The chemical problem at this site on the Alistipes glycosyl transferase family 1 domain-containing protein was how to cover a mostly helical surface where aromatic and aliphatic side chains lie among charged ones. A binder had to bury the greasy parts while accommodating their polar neighbors.

Target sequence: MLRILFSGVDWERKGGEIAVDTVMQLNAAGIRATLYVAGIKDLPQKHRDNPHVKNIGFLNKNIPEQYHQYVQLWQQADILLLPTRAECAGIVYCEAAAYGIPVFTTDTGGIANYVVNGVNGYRLPLTGTGADFANKIKECICKQELPRLSENARRLYKEKLSWPAWSSRFAEIVETYSERENQI

Starting 65-residue minibinder: DDDDDSEEKKKFIKDLKGLLSELQFLIENEEDEEEEYKGKKVAEKFFKAIKAILNEEEIEEVFAL

Predicted complex (target, then binder):
Amino acid sequence: MLRILFSGVDWERKGGEIAVDTVMQLNAAGIRATLYVAGIKDLPQKHRDNPHVKNIGFLNKNIPEQYHQYVQLWQQADILLLPTRAECAGIVYCEAAAYGIPVFTTDTGGIANYVVNGVNGYRLPLTGTGADFANKIKECICKQELPRLSENARRLYKEKLSWPAWSSRFAEIVETYSERENQI
Amino acid sequence: DDDDDSEEKKKFIKDLKGLLSELQFLIENEEDEEEEYKGKKVAEKFFKAIKAILNEEEIEEVFAL
Repeated sequence: MLRILFSGVDWERKGGEIAVDTVMQLNAAGIRATLYVAGIKDLPQKHRDNPHVKNIGFLNKNIPEQYHQYVQLWQQADILLLPTRAECAGIVYCEAAAYGIPVFTTDTGGIANYVVNGVNGYRLPLTGTGADFANKIKECICKQELPRLSENARRLYKEKLSWPAWSSRFAEIVETYSERENQI
Repeated sequence: DDDDDSEEKKKFIKDLKGLLSELQFLIENEEDEEEEYKGKKVAEKFFKAIKAILNEEEIEEVFAL
């Protein structure tokens, strides 16, 4: 059973329909998969009885029982599938790295800062369909890539998500922008 | 009237959104009380720095999810 996590608050913006189509395509191809949907308040009616879609709902991390559920959800996930239409917040990608979860997502916004093709996941074009995502995931499974992507995700987490590394990148970004503005 | 300045600011705002997401993650996942305090001080420096560089509308864009 492949456990696919989808996390977000805006169903359409995060590509919820593409995510459902992906899991349906995987099951049709003989790969038993379940989509776990976290953060969505109201799952569209047409998906509520889908046996391949489990609506987790919103988990408030400030409530200990819900925080425990949140941790278990991430610990049990095999992949993060987030075929987002636009992305400007990267916390979900940081979480995937921390839990060693390969990411299948779209190539938009600043996502390339978090997901590197062939290293910790794949970024497909914005035109990517559920079939395109399913084919990429199937390819990774057939080539036994998921363990390697998982190990790389953990390595990227250790290299990027520490207070010294963050502070260094922040200083560099601010200094570069300030120096360019002063030269003009 | 140079659109290159607008593009540089757009890139800067995009980079700050990435940094903010990582900052939120680091703060939320810090279990050591002393490191949590240091993280909150880093967050204060981040907000002070962006307020010194960006106007209110641009700051709101950085925090848009």

All structures and outcomes here are unverified model predictions rather than measurements. The binder's first helix made most of the contacts, supported by its second. Each mutant was built from and compared with the incumbent, the best design so far.

## F12A+L19F+E22D

The F12A+L19F+E22D mutant's predicted affinity was lower than that of the starting design, and it could not be placed reliably. Binder Phe12 had rested against target Ile173, Val174 and Tyr177, and Leu19 against Trp166, Arg169, Phe170 and Ile173. Glu22 had hydrogen-bonded to target Tyr114 and paired with Arg169. The lost ring, the added bulk or the shortened acid could each have been responsible.

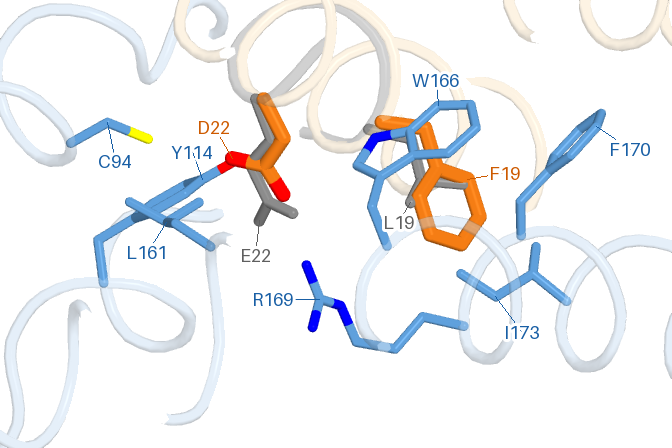
E22D and L19F laid onto the earlier pose near target Tyr114, Trp166 and Arg169, with old side chains gray, new ones orange and target residues blue. Only one of the repeated predictions is pictured each time, with dashes for its possible hydrogen bonds; the description keeps to bonds found in a majority of the models.

## L19H

L19H disfavored binding in the model, leaving no dependable pose. Binder Leu19 had sat in a largely nonpolar patch, with a backbone hydrogen bond to target Trp166. A flat, polar imidazole probably suited that space less well than leucine did.

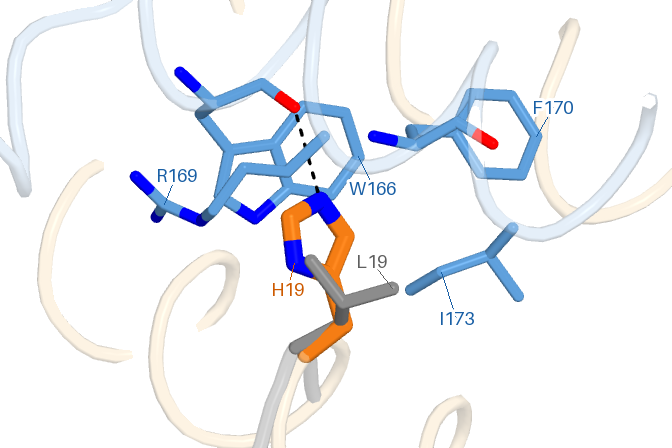
L19H beside target Trp166, Arg169, Phe170 and Ile173.

## G18Y+S21T+V42S

With G18Y+S21T+V42S introduced, the predicted verdict was improvement, making this the incumbent. Binder Tyr18 reached target Gly110, replacing glycine's backbone hydrogen bond to Tyr114. Thr21 lost serine's hydrogen bond to target Gly90 but touched both Gly90 and Ile91, while Ser42 kept valine's neighbors, Trp163 and Trp166. Extra buried surface may have helped, though the mutations' shares could not be separated.

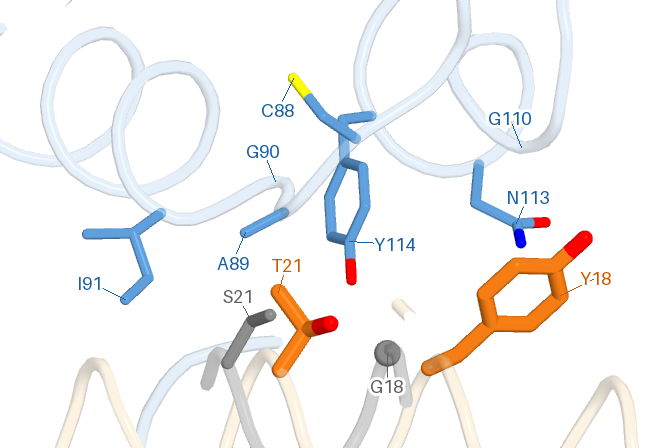
S21T and G18Y near target Gly90, Ile91, Gly110 and Tyr114.

## D15F

The D15F mutant's computed affinity was far below the incumbent's, with no trustworthy placement. Binder Asp15 had lain against target Ile173, which might seem to invite a hydrophobe. Perhaps the ring was too large, or the negative charge mattered near target Arg169.

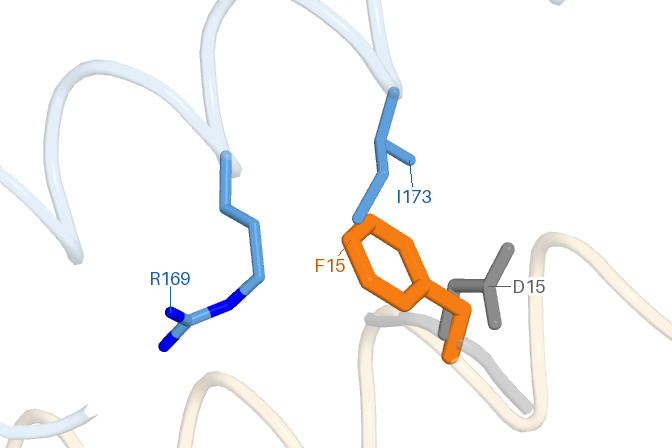
D15F laid onto the earlier pose beside target Arg169 and Ile173.

## F25Y

F25Y was predicted to disfavor binding. Like binder Phe25, the tyrosine touched target Ile91, Cys94, Glu95 and Tyr157, but it lost Leu161. Its hydroxyl found no hydrogen bond to the target, so it may have been awkward to bury in this pocket.

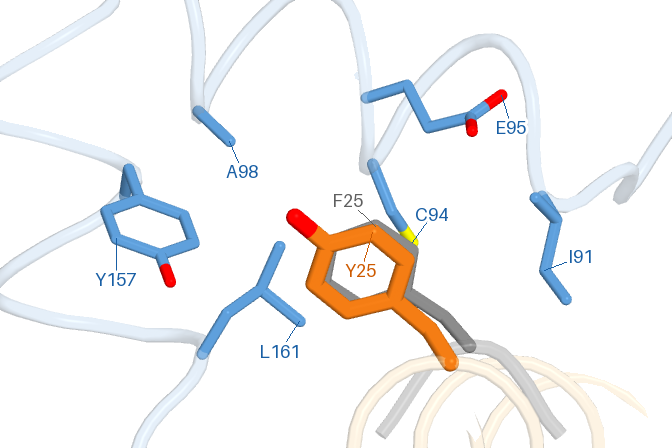
F25Y among target Ile91, Cys94, Glu95, Tyr157 and Leu161.

## E8W+F25I+E28Q

For E8W+F25I+E28Q, the modelled verdict was severe impairment, and the binding mode became uncertain. The binder gave up the acids behind its salt bridges from Glu8 to target Arg180 and from Glu28 to target Lys61. Its pocket-filling Phe25 also became a smaller, beta-branched residue. Any of these could have contributed.

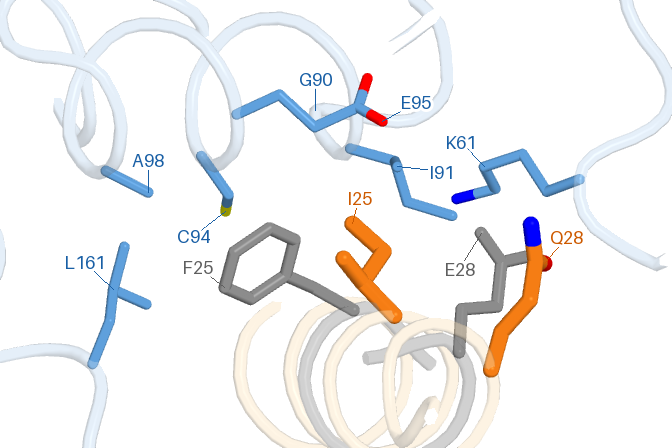
F25I and E28Q laid onto the earlier pose near target Lys61, Ile91, Cys94 and Leu161.

## S42M

The S42M mutant's predicted affinity was about the same as the incumbent's, so serine stayed. Either residue on the binder's second helix touched target Trp163 and Trp166. Methionine often suits aromatic neighbors, but here its length reached no new partner.

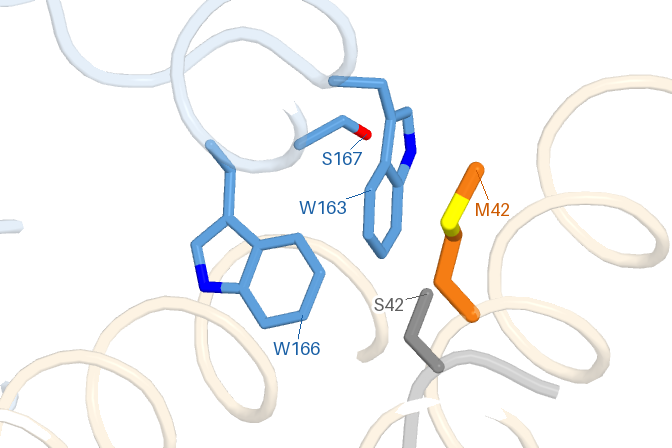
S42M beside target Trp163 and Trp166.

## K38H

K38H had an essentially neutral influence on computed binding and was not kept. Histidine leaned against target Trp163 as binder Lys38 had, suggesting that this contact did not depend on a full positive charge.

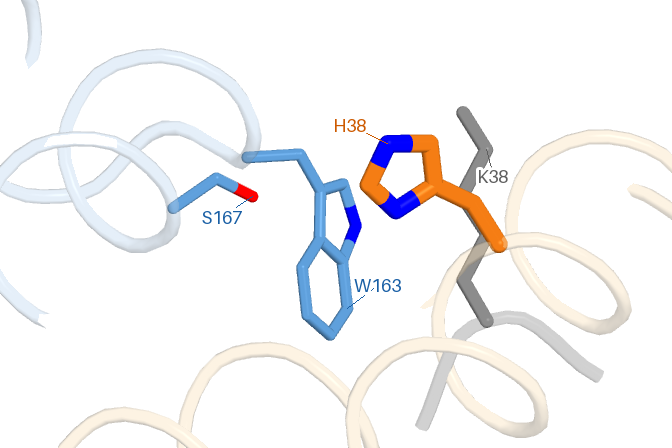
K38H beside target Trp163 and Ser167.

## E22V

With E22V introduced, the predicted verdict was a large improvement, and this became the incumbent. Binder Glu22 had touched target Tyr114 and Leu161 and formed a salt bridge with Arg169. Valine gave up that pairing and nestled against Leu161 and Trp166. Binder Thr21 now hydrogen-bonded to target Tyr114, and Lys14 met Gly109. Burying a carboxylate among these hydrophobes had probably cost more than the salt bridge repaid.

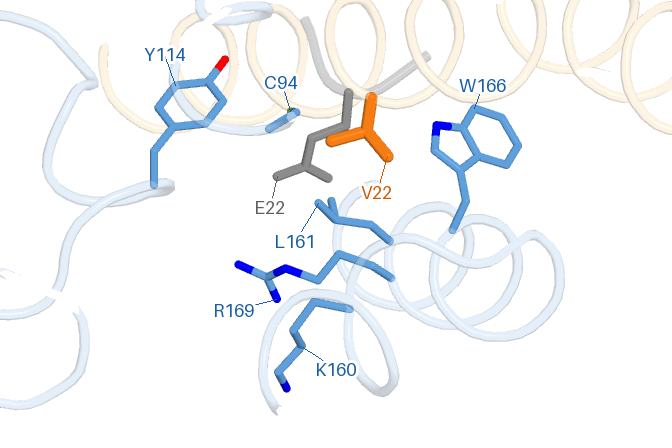
E22V among target Tyr114, Leu161, Trp166 and Arg169.

## K45A

The K45A mutant's modelled affinity roughly matched the incumbent's, and lysine was retained. Alanine still touched target Phe170, so the far end of binder Lys45 apparently added little. Binder Lys14 also lost its contact with target Gly109, at no evident cost.

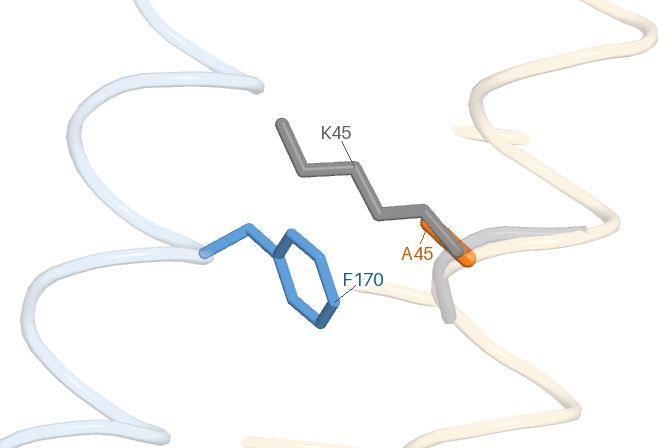
K45A beside target Phe170.

## K14N+F25L+K38E

K14N+F25L+K38E was about neutral for predicted binding and was not carried forward. Binder Asn14 touched target Gly110 as well as Gly109, and Glu38 stayed against Trp163. Leu25 kept target Cys94 and Leu161, trading Glu95 and Tyr157 for Ile91. Binder Asp15 also gained a hydrogen bond to target Asn113. Leucine seemed acceptable in the pocket, although gains and losses might have cancelled.

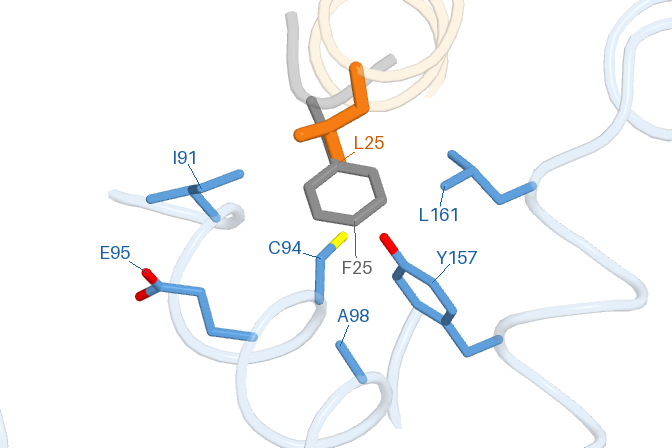
F25L among target Ile91, Cys94, Glu95, Tyr157 and Leu161.

## Y18D+S42K+I53D

For Y18D+S42K+I53D, the computed verdict was heavy impairment. Binder Tyr18 had by now settled against target Asn113 and Tyr114, and aspartate hydrogen-bonded to them instead. Lys42 left the target tryptophans for Phe170. Asp53 replaced isoleucine's nonpolar contact with target Tyr177 by a hydrogen bond, but sat near the like-charged Glu181.

Binder Glu8 also lost its salt bridge to target Arg180, while Asp15 gained one to Arg169. The new polar bonds apparently could not offset the lost packing and the repulsion, though no single mutation could be blamed.

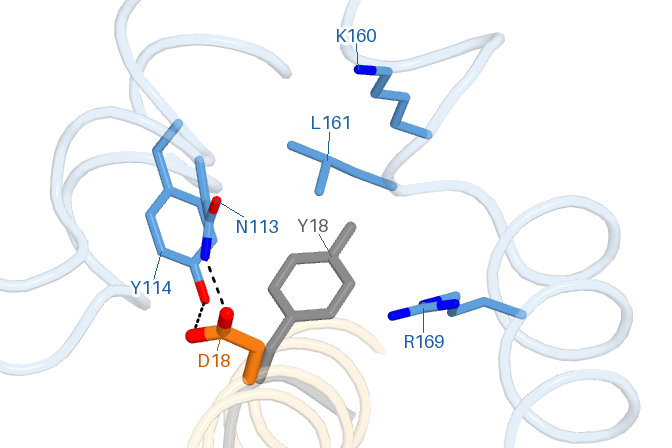
Y18D near target Asn113 and Tyr114.

## L19G+L23M+L26Q

The L19G+L23M+L26Q mutant's predicted affinity was much lower than the incumbent's, and no convincing complex emerged. All these binder leucines had touched target Trp166, with Leu23 and Leu26 also covering Trp163. Glycine removes a side chain and tends to weaken helices, methionine is more flexible, and glutamine is polar. Together they plausibly dismantled the hydrophobic center of the interface.

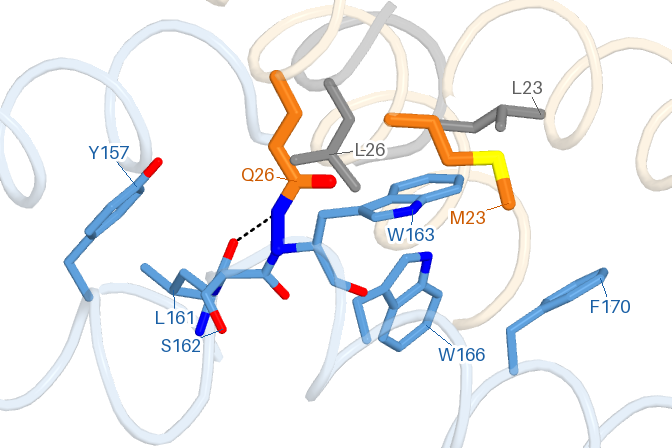
L26Q and L23M near target Ser162, Trp163 and Trp166.

## Y18S

Y18S strongly disfavored binding in the model. Where binder Tyr18 had covered target Asn113 and Tyr114, serine made no lasting contact, and binder Leu65 also came away from target Ala89. This single change suggested that the large ring mattered, consistent with the results for the earlier mutants carrying G18Y and Y18D.

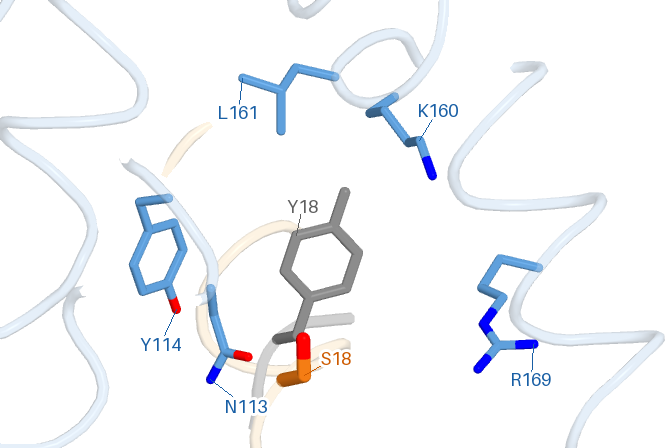
Y18S near target Asn113 and Tyr114.

## D5K

With D5K introduced, the predicted verdict was little change, so aspartate remained. Binder Asp5's salt bridge to target Arg180 gave way to a lysine contact with Ile184, and Leu65 again left target Ala89. Both lost contacts were peripheral and apparently dispensable.

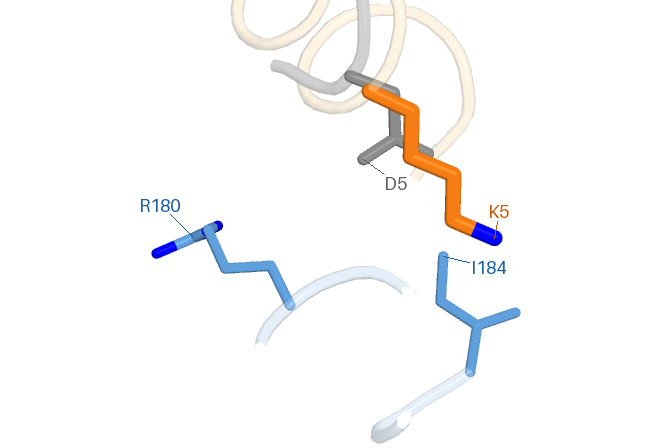
D5K near target Arg180 and Ile184.

## E8A+F25Y+L26E

The E8A+F25Y+L26E mutant's computed affinity fell far short of the incumbent's, and its position on the target was unresolved. It removed binder Glu8's partnership with target Arg180, repeated the tyrosine that had fared worse alone, and put a charge where Leu26 had met target Ser162, Trp163 and Trp166. Burying that acid would probably be costly, but its effect was not isolated.

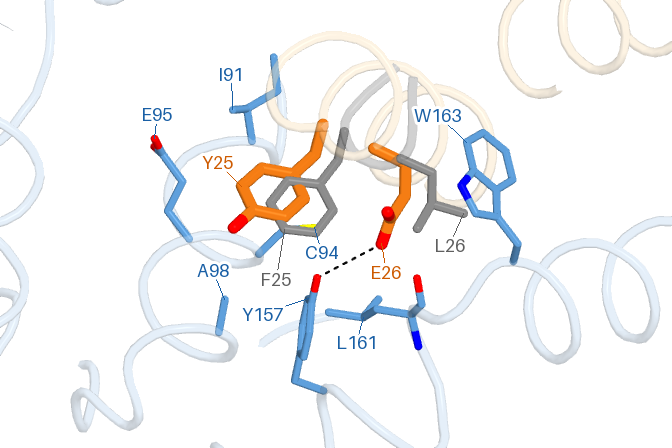
F25Y and L26E laid onto the earlier pose near target Cys94, Tyr157, Leu161 and Trp163.

## D15K

D15K was predicted to disfavor binding. The binder adopted a different pose, in which Lys15 had no persistent target contact to replace aspartate's with Ile173. Since phenylalanine had also fared poorly, a short or acidic side chain seemed preferred, although the contacts did not reveal which property counted.

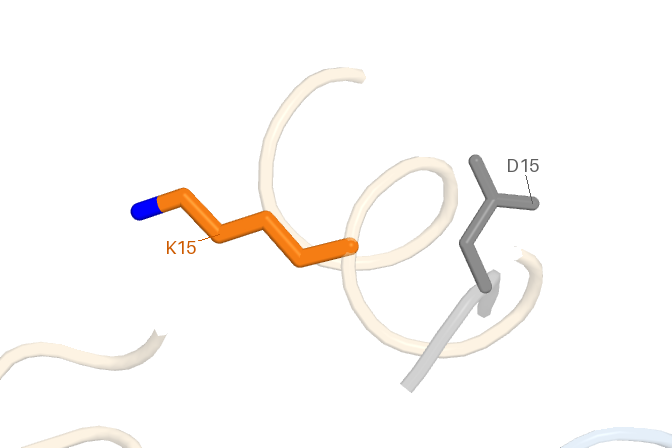
D15K with the old binder laid onto the new pose, where no target residue is close enough to be drawn.

## The overall best design

The best design carried G18Y+S21T+E22V+V42S. Its predicted binding was far better than the starting design's, and its interface was modelled with confidence.

Final sequence: DDDDDSEEKKKFIKDLKYLLTVLQFLIENEEDEEEEYKGKKSAEKFFKAIKAILNEEEIEEVFAL

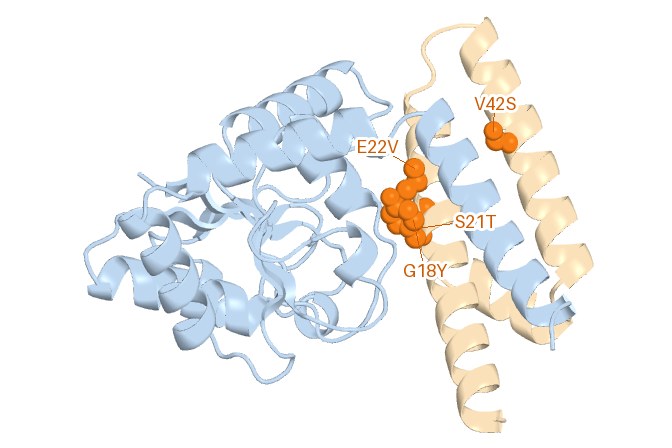
The final complex, with the target pale blue, the binder pale orange and side chains that differ from the start as orange spheres.

## What this target wants

The predictions favored a nonpolar helical face over target Leu161, Trp163, Trp166, Phe170 and Ile173. Binder Leu19, Val22, Leu23 and Leu26 formed its center, flanked by Phe12 and Phe46. The clearest single-mutation evidence supported a small hydrophobe at binder position 22, even at the price of a salt bridge, and a large ring at 18, against target Asn113 and Tyr114. Beside these, Thr21 supplied a hydrogen bond to Tyr114.

The model also preferred leucine at binder position 19, aspartate at 15, and phenylalanine, or possibly leucine, at 25. Positions 5, 38, 42 and 45 tolerated the single substitutions tried. Every mutant that replaced binder Glu8 fared much worse, but always alongside other changes, so keeping its salt bridge to target Arg180 was only a precaution.

The predictions argued against polar or charged groups in the hydrophobic center, a hydroxyl on the ring at 25, a small residue at 18, and phenylalanine or lysine at 15. More tentatively, they discouraged an acid at binder position 53, near target Glu181.